# Nanobody replacements against UV DNA damage endonuclease

A loop phenylalanine offers its aromatic ring to binders at this site on UV DNA damage endonuclease (uvsE) from Deinococcus radiodurans. All structures and binding effects here are computed, not measured.

Target sequence: MTSACEAVPQLGLVCLTVGPEVRFRTVTLSRYRALSPAEREAKLLDLYSSNIKTLRGAADYCAAHDIRLYRLSSSLFPMLDLAGDDTGAAVLTHLAPQLLEAGHAFTDAGVRLLMHPEQFIVLNSDRPEVRESSVRAMSAHARVMDGLGLARTPWNLLLLHGGKGGRGAELAALIPDLPDPVRLRLGLENDERAYSPAELLPICEATGTPLVFDAHHHVVHDKLPDQEDPSVREWVLRARATWQPPEWQVVHLSNGIEGPQDRRHSHLIADFPSAYADVPWIEVEAKGKEEAIAALRLMAPFKKD

Starting nanobody: EVQLVESGGRLVRTGGSLRLSCAASGFTFSDYTMAWFRQAPGKEREVVAVGNWSGRLYWHSDFVKGRFTISRDNAKNTVYLQMNSLKPEDTAVYYCAARSQYQNVDFTRAESYEYWGQGTQVTVSS

This is the structural model for those sequences.
């Protein structure tokens, strides 16, 4: 008996490889601030040029390994959002042709791009200075996505968690006022503490924002036994309804190092949730990166019978 | 046992510079977000700067940006605060704090941090 032709989920690579193939340069703030203005410009020009070249290599890597989803590092262009210093923005503008060409390398290879810039970004903070720095950081990331030639849609997602807990109403109210390059790409992901999928769903519905479901976070938040709990399938379907079109749905996959309640990400994925079998796009959040993807491809539902 | 030990606080003149250090032990340093807080007499403890576990991402409060820089050396299990262009209003006890990278919490709140040092006094004279 032959199986019907079934599409399996696309497994996404997150930021870098364990191997040497995809590694990005960086500079610390302290070393950058020790530089003169001319030295800063030269440093960022060299660093950004090198990282754009590495991005082109990442597109080739994804194509060679049949990877159709890649999460861009939010650290590709250090100092781009540094308040009071526009050197990074100027250097990135100078490199616009190279950046656009790198973006085309991904899209020509059929690789979907997204970004998950989460650290120190709290859009619904009760502190005005944090809200301001958060919008500035998100705008810088959106500028990178524009420079790569990526459409301003959730196909090229800018993903955040819900932010400061107990402020869902404030989050819902601020989203319509976000800059269009950010707002039009925004997605929200449930976390293990501040925002359950039940708390995010009405925000997503009110603002037209897709919900990215994370089963591992859900299991930890609700203290469920594992990712086979019936609510996992229920939330896959409810989250799917927030995606327009539903074929763009992304979910996150991770396992705990010491069991289902451990929020730390394991090296490989030993337990693939049955509820994820028909999800079109999966970001694999495992420390083993490409090794975890390779191991998953040997498991159901990816292994062909 | 977790320990955070600050050092480097002293008396400096307005416009001067100072570097604080915080030596950490008793936990896997590369798994922790590190922060500097300060507390002036009669005021609440307030966040100064935060750096993520890798040292690639950082945040500085508006009252110190451009003047203070957080950094870390994971090989030495040490976080630093470089303080330039010091003003009398920077006079405070400066505290090192640590929290797990695996918590989605309000990074500006003292309550979000698991471990604290005893503090080091910085005094800026006119």
């Amino acid at each position: 008996m032959t199986s019907a032709c079934e599409a399996v989920p696309q497994l996404g690579l997150v930021c870098l490889t364990v191997g040497p193939e995809v590694r990005f340069r960086t500079v610390t703030l302290s070393r950058y601030r020790a530089l003169s203005p001319a030295e800063r410009e030269a440093k960022l020009l060299d660093l950004y040029s090198s990282n754009i070249k590495t991005l082109r290599g990442a597109a080739d890597y994804c194509a060679a390994h049949d990877i159709r989803l890649y999460r861009l590092s939010s650290s590709l262009f250090p100092m781009l959002d540094l308040a009071g210093d526009d050197t990074g923005a100027a250097v990135l503008t100078h490199l616009a042709p190279q950046l656009l060409e790198a973006g085309h390398a991904f899209t020509d290879a059929g690789v979907r791009l997204l970004m998950h810039p989460e650290q120190f970004i709290v859009l619904n903070s009760d502190r005005p200075e944090v809200r301001e720095s958060s919008v500035r950081a998100m705008s810088a990331h959106a500028r990178v996505m524009d420079g790569l030639g990526l459409a301003r849609t959730p196909w090229n997602l800018l993903l955040l968690h819900g932010g400061k807990g107990g402020r869902g109403a404030e989050l819902a109210a601020l989203i319509p006022d976000l800059p269009d390059p950010v707002r039009l790409r925004l997605g929200l992901e449930n976390d293990e503490r501040a925002y359950s999928p039940a708390e995010l769903l009405p925000i997503c519905e009110a603002t037209g924002t897709p919900l990215v479901f994370d089963a591992h976070h859900h299991v930890v938040h609700d203290k469920l036994p594992d990712q086979e709990d019936p609510s996992v399938r229920e939330w896959v379907l409810r989250a799917r309804a927030t995606w327009q079109p539903p074929e763009w749905q992304v979910v996150h996959l991770s396992n705990g190092i010491e069991g289902p309640q451990d929020r730390r990400h394991s090296h490989l994925i030993a337990d693939f949730p049955s509820a994820y079998a028909d999800v079109p796009w999966i970001e694999v959040e495992a420390k083993g990166k490409e090794e975890a993807i390779a191991a998953l491809r040997l498991m159901a539902p990816f292994k062909k019978d | 046992e977790v320990q955070l030990v600050e050092s480097g606080g002293r008396l400096v003149r307005t416009g001067g510079s100072l570097r604080l250090s915080c030596a950490a032990s008793g936990f896997t340093f590369s798994d922790y977000t590190m922060a500097w807080f300060r507390q002036a007499p009669g005021k609440e403890r307030e966040v100064v700067a935060v750096g993520n576990w890798s040292g690639r991402l950082y945040w500085h409060s508006d009252f110190v940006k451009g003047r203070f820089t957080i950094s870390r050396d994971n090989a030495k299990n040490t976080v630093y605060l470089q303080m330039n262009s010091l003003k009398p209003e920077d006079t405070a006890v400066y505290y090192c704090a640590a929290r797990s990278q695996y918590q989605n919490v309000d990074f500006t709140r003292a309550e979000s941090y698991e471990y604290w040092g005893q503090g080091t006094q910085v005094t800026v004279s006119s």

Numbering runs sequentially along each chain, and every replacement is in the binder. Each mutant is built on and compared with the reference, the best design so far.

## p.Asp106His

Q: How would you characterise the binding outcome of p.Asp106His?

A: Greatly impaired predicted binding. In CDR3, Asp106 forms a salt bridge with target Lys164, although it lies near target Asp126. Losing that bridge may matter, but the mutant cannot be placed reliably.

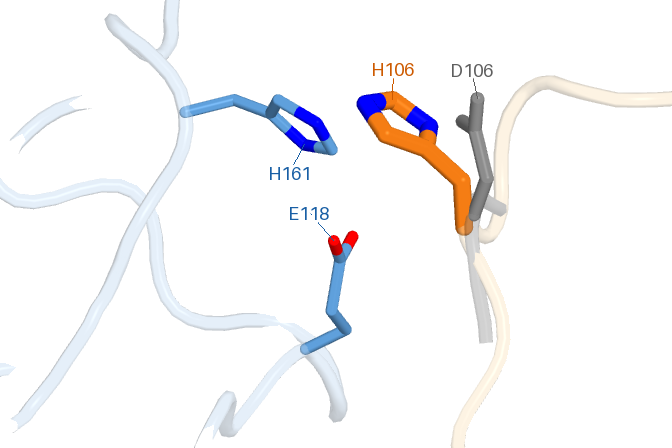
p.Asp106His, with the old binder overlaid on the new pose: old side chain gray, new orange, and target Glu118 and His161 blue. In every panel, a dashed line is a polar contact in that particular model; the discussion ignores those that don't recur across predictions.

## p.Val50Thr and p.Asp106Gln

Q: True or false: p.Val50Thr with p.Asp106Gln would cost some binding?

A: True; predicted binding falls steeply. Threonine adds polarity where CDR2's Val50 meets target Phe120, and glutamine removes the charge facing target Lys164. Without a dependable pose, the cause stays unclear.

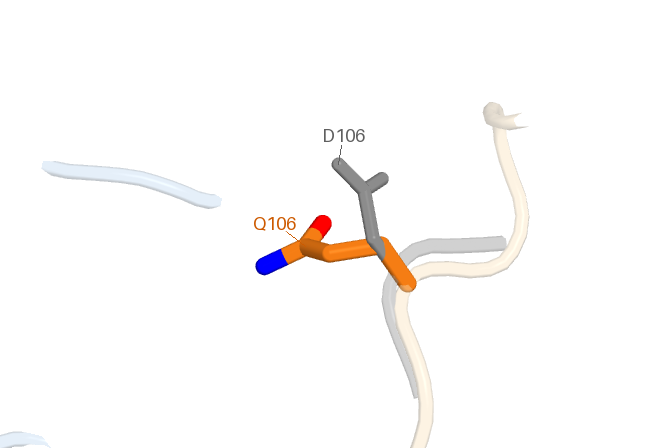
p.Asp106Gln, with the old binder overlaid on the new pose and no target residue near enough to draw.

## p.Gly51Phe and p.Tyr102Asp

Q: Do p.Gly51Phe and p.Tyr102Asp improve or worsen binding?

A: They worsen predicted binding greatly. CDR2's Gly51, which grazes target Phe120, gains bulk, while CDR3 loses the Tyr102 ring resting against target Arg264. The new pose is too uncertain to interpret.

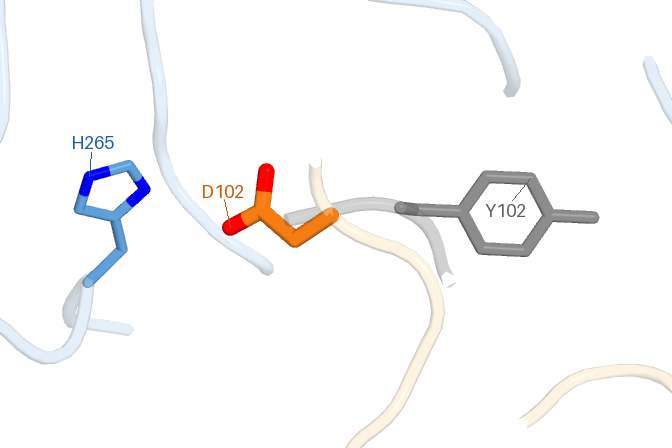
p.Tyr102Asp and target His265, with the old binder overlaid on the new pose.

## p.Val50Ala and p.Asn104Lys

Q: What is the outcome of p.Val50Ala with p.Asn104Lys?

A: Improved predicted binding, and both are carried forward. Ala50 keeps the contact with target Phe120. In CDR3, Asn104 only brushes target His161, whereas lysine lies against target His161 and Asp191 and forms a salt bridge with Glu118. A long, positive side chain plausibly suits this acidic patch, though alanine may contribute.

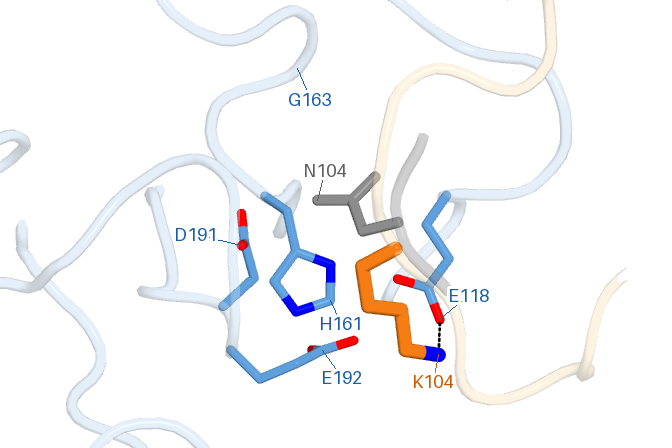
p.Asn104Lys among target Glu118, His161, Asp191 and Glu192.

## p.Leu57Gln and p.Tyr102Ile

Q: Is it true that p.Leu57Gln with p.Tyr102Ile would cost binding?

A: Yes, predicted binding drops. In CDR2, Gln57 keeps leucine's contacts with target Gln119 and Phe120 and adds a hydrogen bond to Ser74. Binder Ile102 still meets target Arg263 and Arg264 but misses His265, perhaps for want of tyrosine's reach.

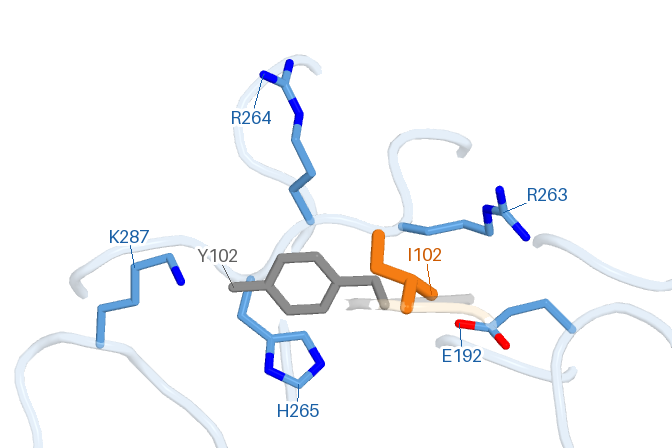
p.Tyr102Ile beside target Arg263, Arg264 and His265.

## p.Ala50Val and p.Asp106Ser

Q: Do p.Ala50Val and p.Asp106Ser strengthen or weaken binding?

A: Neither; the prediction is about level, and the reference stays. The pose changes, however. Binder position 50 leaves target Phe120, and Ser106 trades target Val122 and Lys164 for Pro176 and a hydrogen bond to the Ala173 backbone. This says little about serine in the original pose.

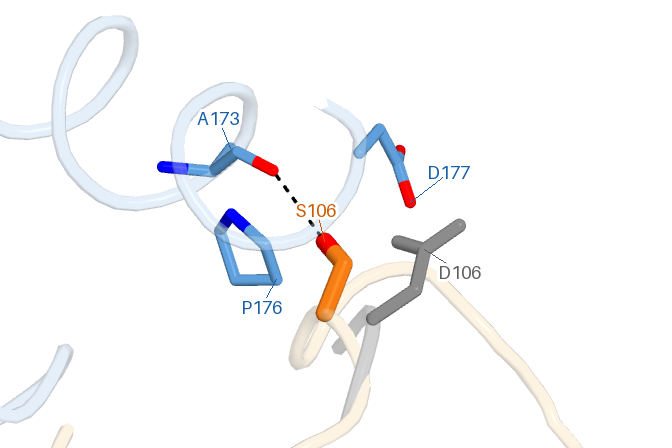
p.Asp106Ser and target Ala173, Pro176 and Asp177, with the old binder overlaid on the new pose.

## p.Leu57Asn and p.Asp106Tyr

Q: How does binding fare with p.Leu57Asn and p.Asp106Tyr?

A: It is predicted to be severely impaired. Binder Leu57 touches target Gln119 and Phe120, and binder Asp106 sits against target Val122 and Lys164. Tyrosine might crowd the latter spot, but no trustworthy pose confirms this.

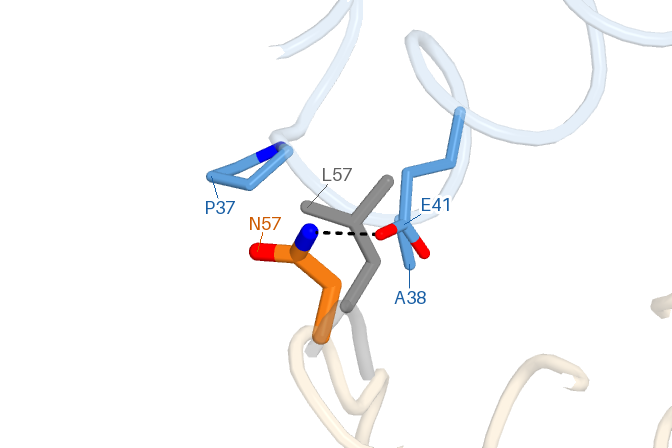
p.Leu57Asn and target Pro37, Ala38 and Glu41, with the old binder overlaid on the new pose.

## p.Leu57Ser and p.Arg109Asp

Q: True or false: p.Leu57Ser with p.Arg109Asp would weaken binding?

A: False; predicted binding rises, making this mutant the reference. Ser57 retains the contacts with target Gln119 and Phe120. In CDR3, Arg109 holds a positive charge near target Lys164, whereas aspartate forms a salt bridge with it. Turning repulsion into attraction is a likely explanation, although neither replacement is tested alone.

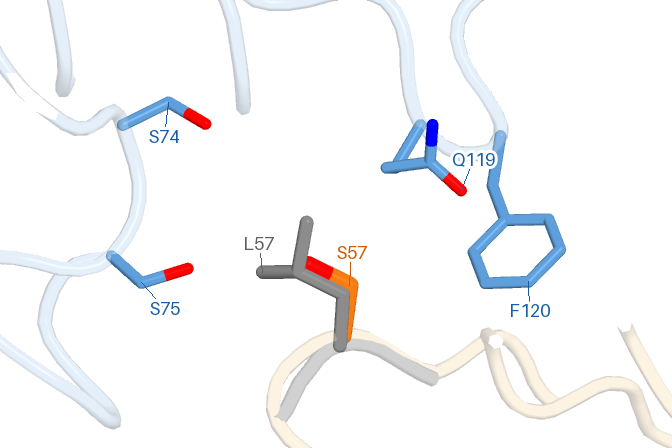
p.Leu57Ser beside target Ser74, Ser75, Gln119 and Phe120.

## p.Val105Glu

Q: Can you tell me whether p.Val105Glu improves or worsens binding?

A: It improves predicted binding and is kept. CDR3's Val105 leans on target Arg193, and glutamate preserves that contact while adding a salt bridge, the probable source of the gain. Binder Lys104 also switches its bridge from target Glu118 to Glu192.

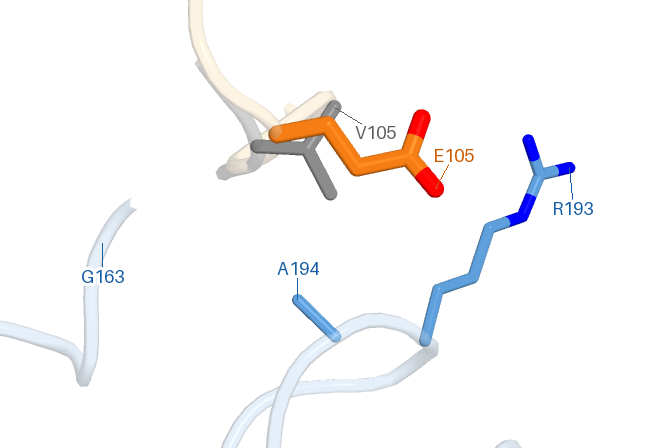
p.Val105Glu beside target Gly163, Arg193 and Ala194.

## p.Thr33Phe, p.Gln103Met and p.Phe107Leu

Q: How would you characterise p.Thr33Phe, p.Gln103Met and p.Phe107Leu together?

A: Much weaker predicted binding. CDR1's position 33 shifts from target Phe120 to Gln119. In CDR3, Met103 gives up a hydrogen bond to target Arg263 and touches Arg193, while Leu107 keeps target Phe120 and gains Gln119 but loses Val122 and Val130. Binder Asn52 and Ser57 also leave target Phe120, suggesting disrupted packing around that ring.

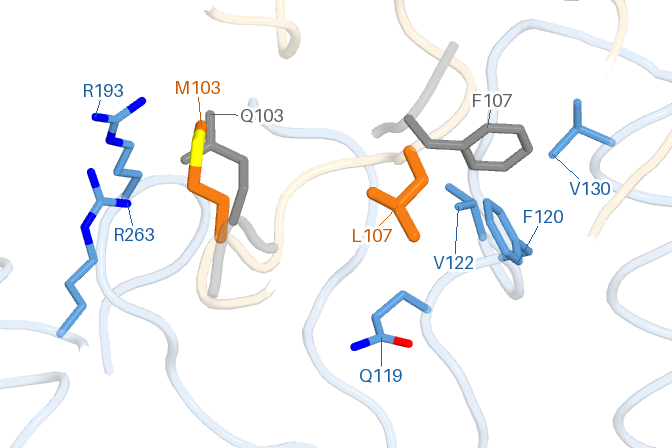
p.Phe107Leu and p.Gln103Met with target Gln119, Phe120, Val122, Val130, Arg193 and Arg263.

## p.Arg56His, p.Tyr102Leu and p.Asp109Gln

Q: True or false: p.Arg56His, p.Tyr102Leu and p.Asp109Gln would cost binding?

A: True; modelled binding declines, and the pose changes. CDR2's position 56 keeps target Ser75 but exchanges Thr26 for Pro78 and Met79. Binder Leu102 keeps target His265 but leaves Arg263 and Arg264 for the stretch around Lys287. Binder Gln109 meets target Arg193 instead of bridging to Lys164. Any of these could contribute.

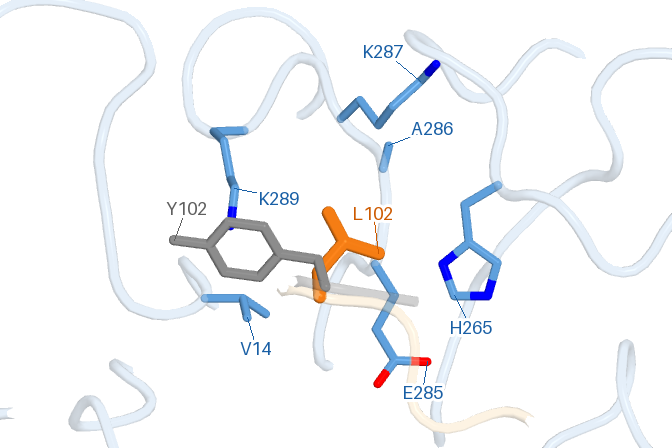
p.Tyr102Leu and target His265, Glu285, Lys287 and Lys289, with the old binder overlaid on the new pose.

## p.Gly51Ile, p.Asn52Ser and p.Gln103Glu

Q: Do p.Gly51Ile, p.Asn52Ser and p.Gln103Glu help or hinder binding?

A: They help predicted binding, and all join the reference. In CDR2, Ile51 still only skims target Phe120, and Ser52 keeps target Gln119 and Phe120. Binder Glu103 replaces a hydrogen bond to target Arg263 with salt bridges to Arg193 and Arg263, which may explain the gain, though its effect is not isolated. Binder Glu105 swaps its bridge for a hydrogen bond to the backbone of target Gly165.

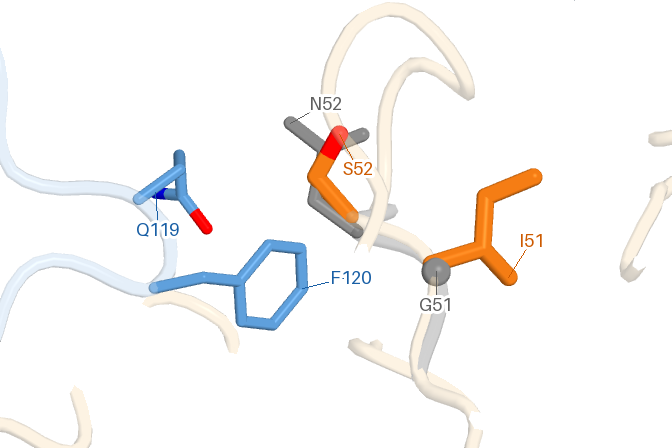
p.Asn52Ser and p.Gly51Ile beside target Gln119 and Phe120.

## p.Trp53Tyr and p.Glu103Ser

Q: What is the outcome of p.Trp53Tyr with p.Glu103Ser?

A: Essentially unchanged predicted binding, so the reference stands. Either ring at CDR2's position 53 scarcely reaches target Gln119. Binder Ser103 loses the salt bridges but hydrogen-bonds to target Arg263. Binder Glu105 and Glu114 now pair with target Arg193 and Arg263 respectively, possibly compensating.

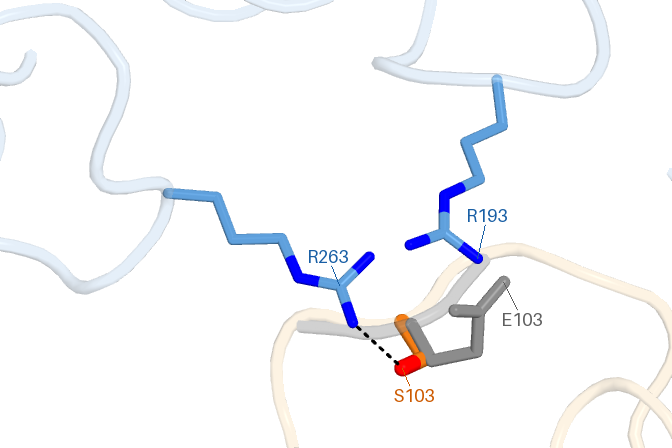
p.Glu103Ser beside target Arg193 and Arg263.

## p.Trp59Ile

Q: Is it true that p.Trp59Ile would cost some binding?

A: Yes, predicted binding weakens. CDR2's Trp59 spans target Phe120, Glu129 and Val130 and hydrogen-bonds to Ser133. Isoleucine keeps only target Phe120, suggesting that tryptophan's broad ring and hydrogen-bond donor matter here.

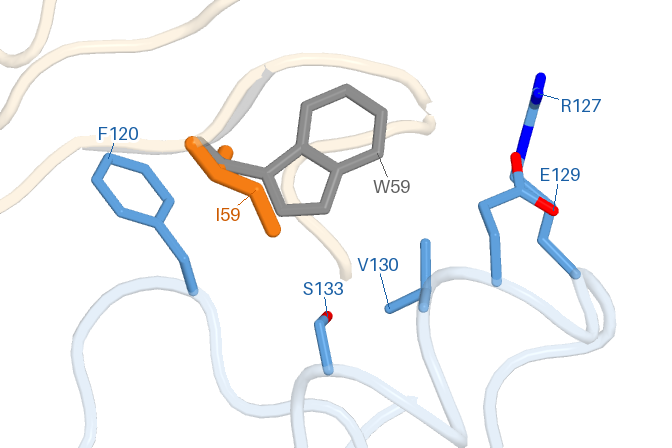
p.Trp59Ile among target Phe120, Glu129, Val130 and Ser133.

## What the target wants

The best design is the mutant that adds p.Gly51Ile, p.Asn52Ser and p.Gln103Glu to p.Val50Ala, p.Leu57Ser, p.Asn104Lys, p.Val105Glu and p.Arg109Asp. It is predicted to bind far better than the start, with a confidently modelled interface.

Final sequence: EVQLVESGGRLVRTGGSLRLSCAASGFTFSDYTMAWFRQAPGKEREVVAAISWSGRSYWHSDFVKGRFTISRDNAKNTVYLQMNSLKPEDTAVYYCAARSQYEKEDFTDAESYEYWGQGTQVTVSS

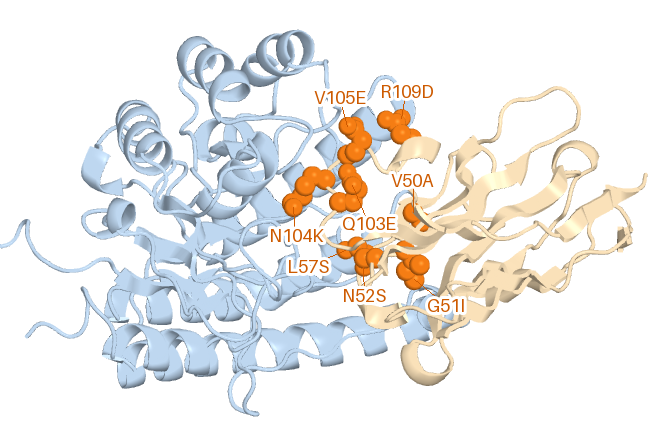
The final complex, with the target pale blue, the binder pale orange and side chains that differ from the start as orange spheres.

The predictions favor surrounding target Phe120 with the binder's aromatic Trp59 and Phe107, alongside small side chains at 33, 50, 52 and 57. In CDR3, they favor Tyr102 against target Arg263 to His265, plus complementary charges: Lys104 toward target Glu118 or Glu192, Asp109 toward target Lys164, and glutamate at 103 or 105 toward target Arg193. Serine appears tolerable at 103 when other acids step in.

The models discourage shrinking those aromatics, enlarging binder position 33, or putting positive charge near target Lys164. Binder Asp106 is best retained, since every mutant with a larger residue there has far weaker predicted binding. Only positions 59, 105 and 106 are tested singly, so the other preferences are inferred from combined replacements.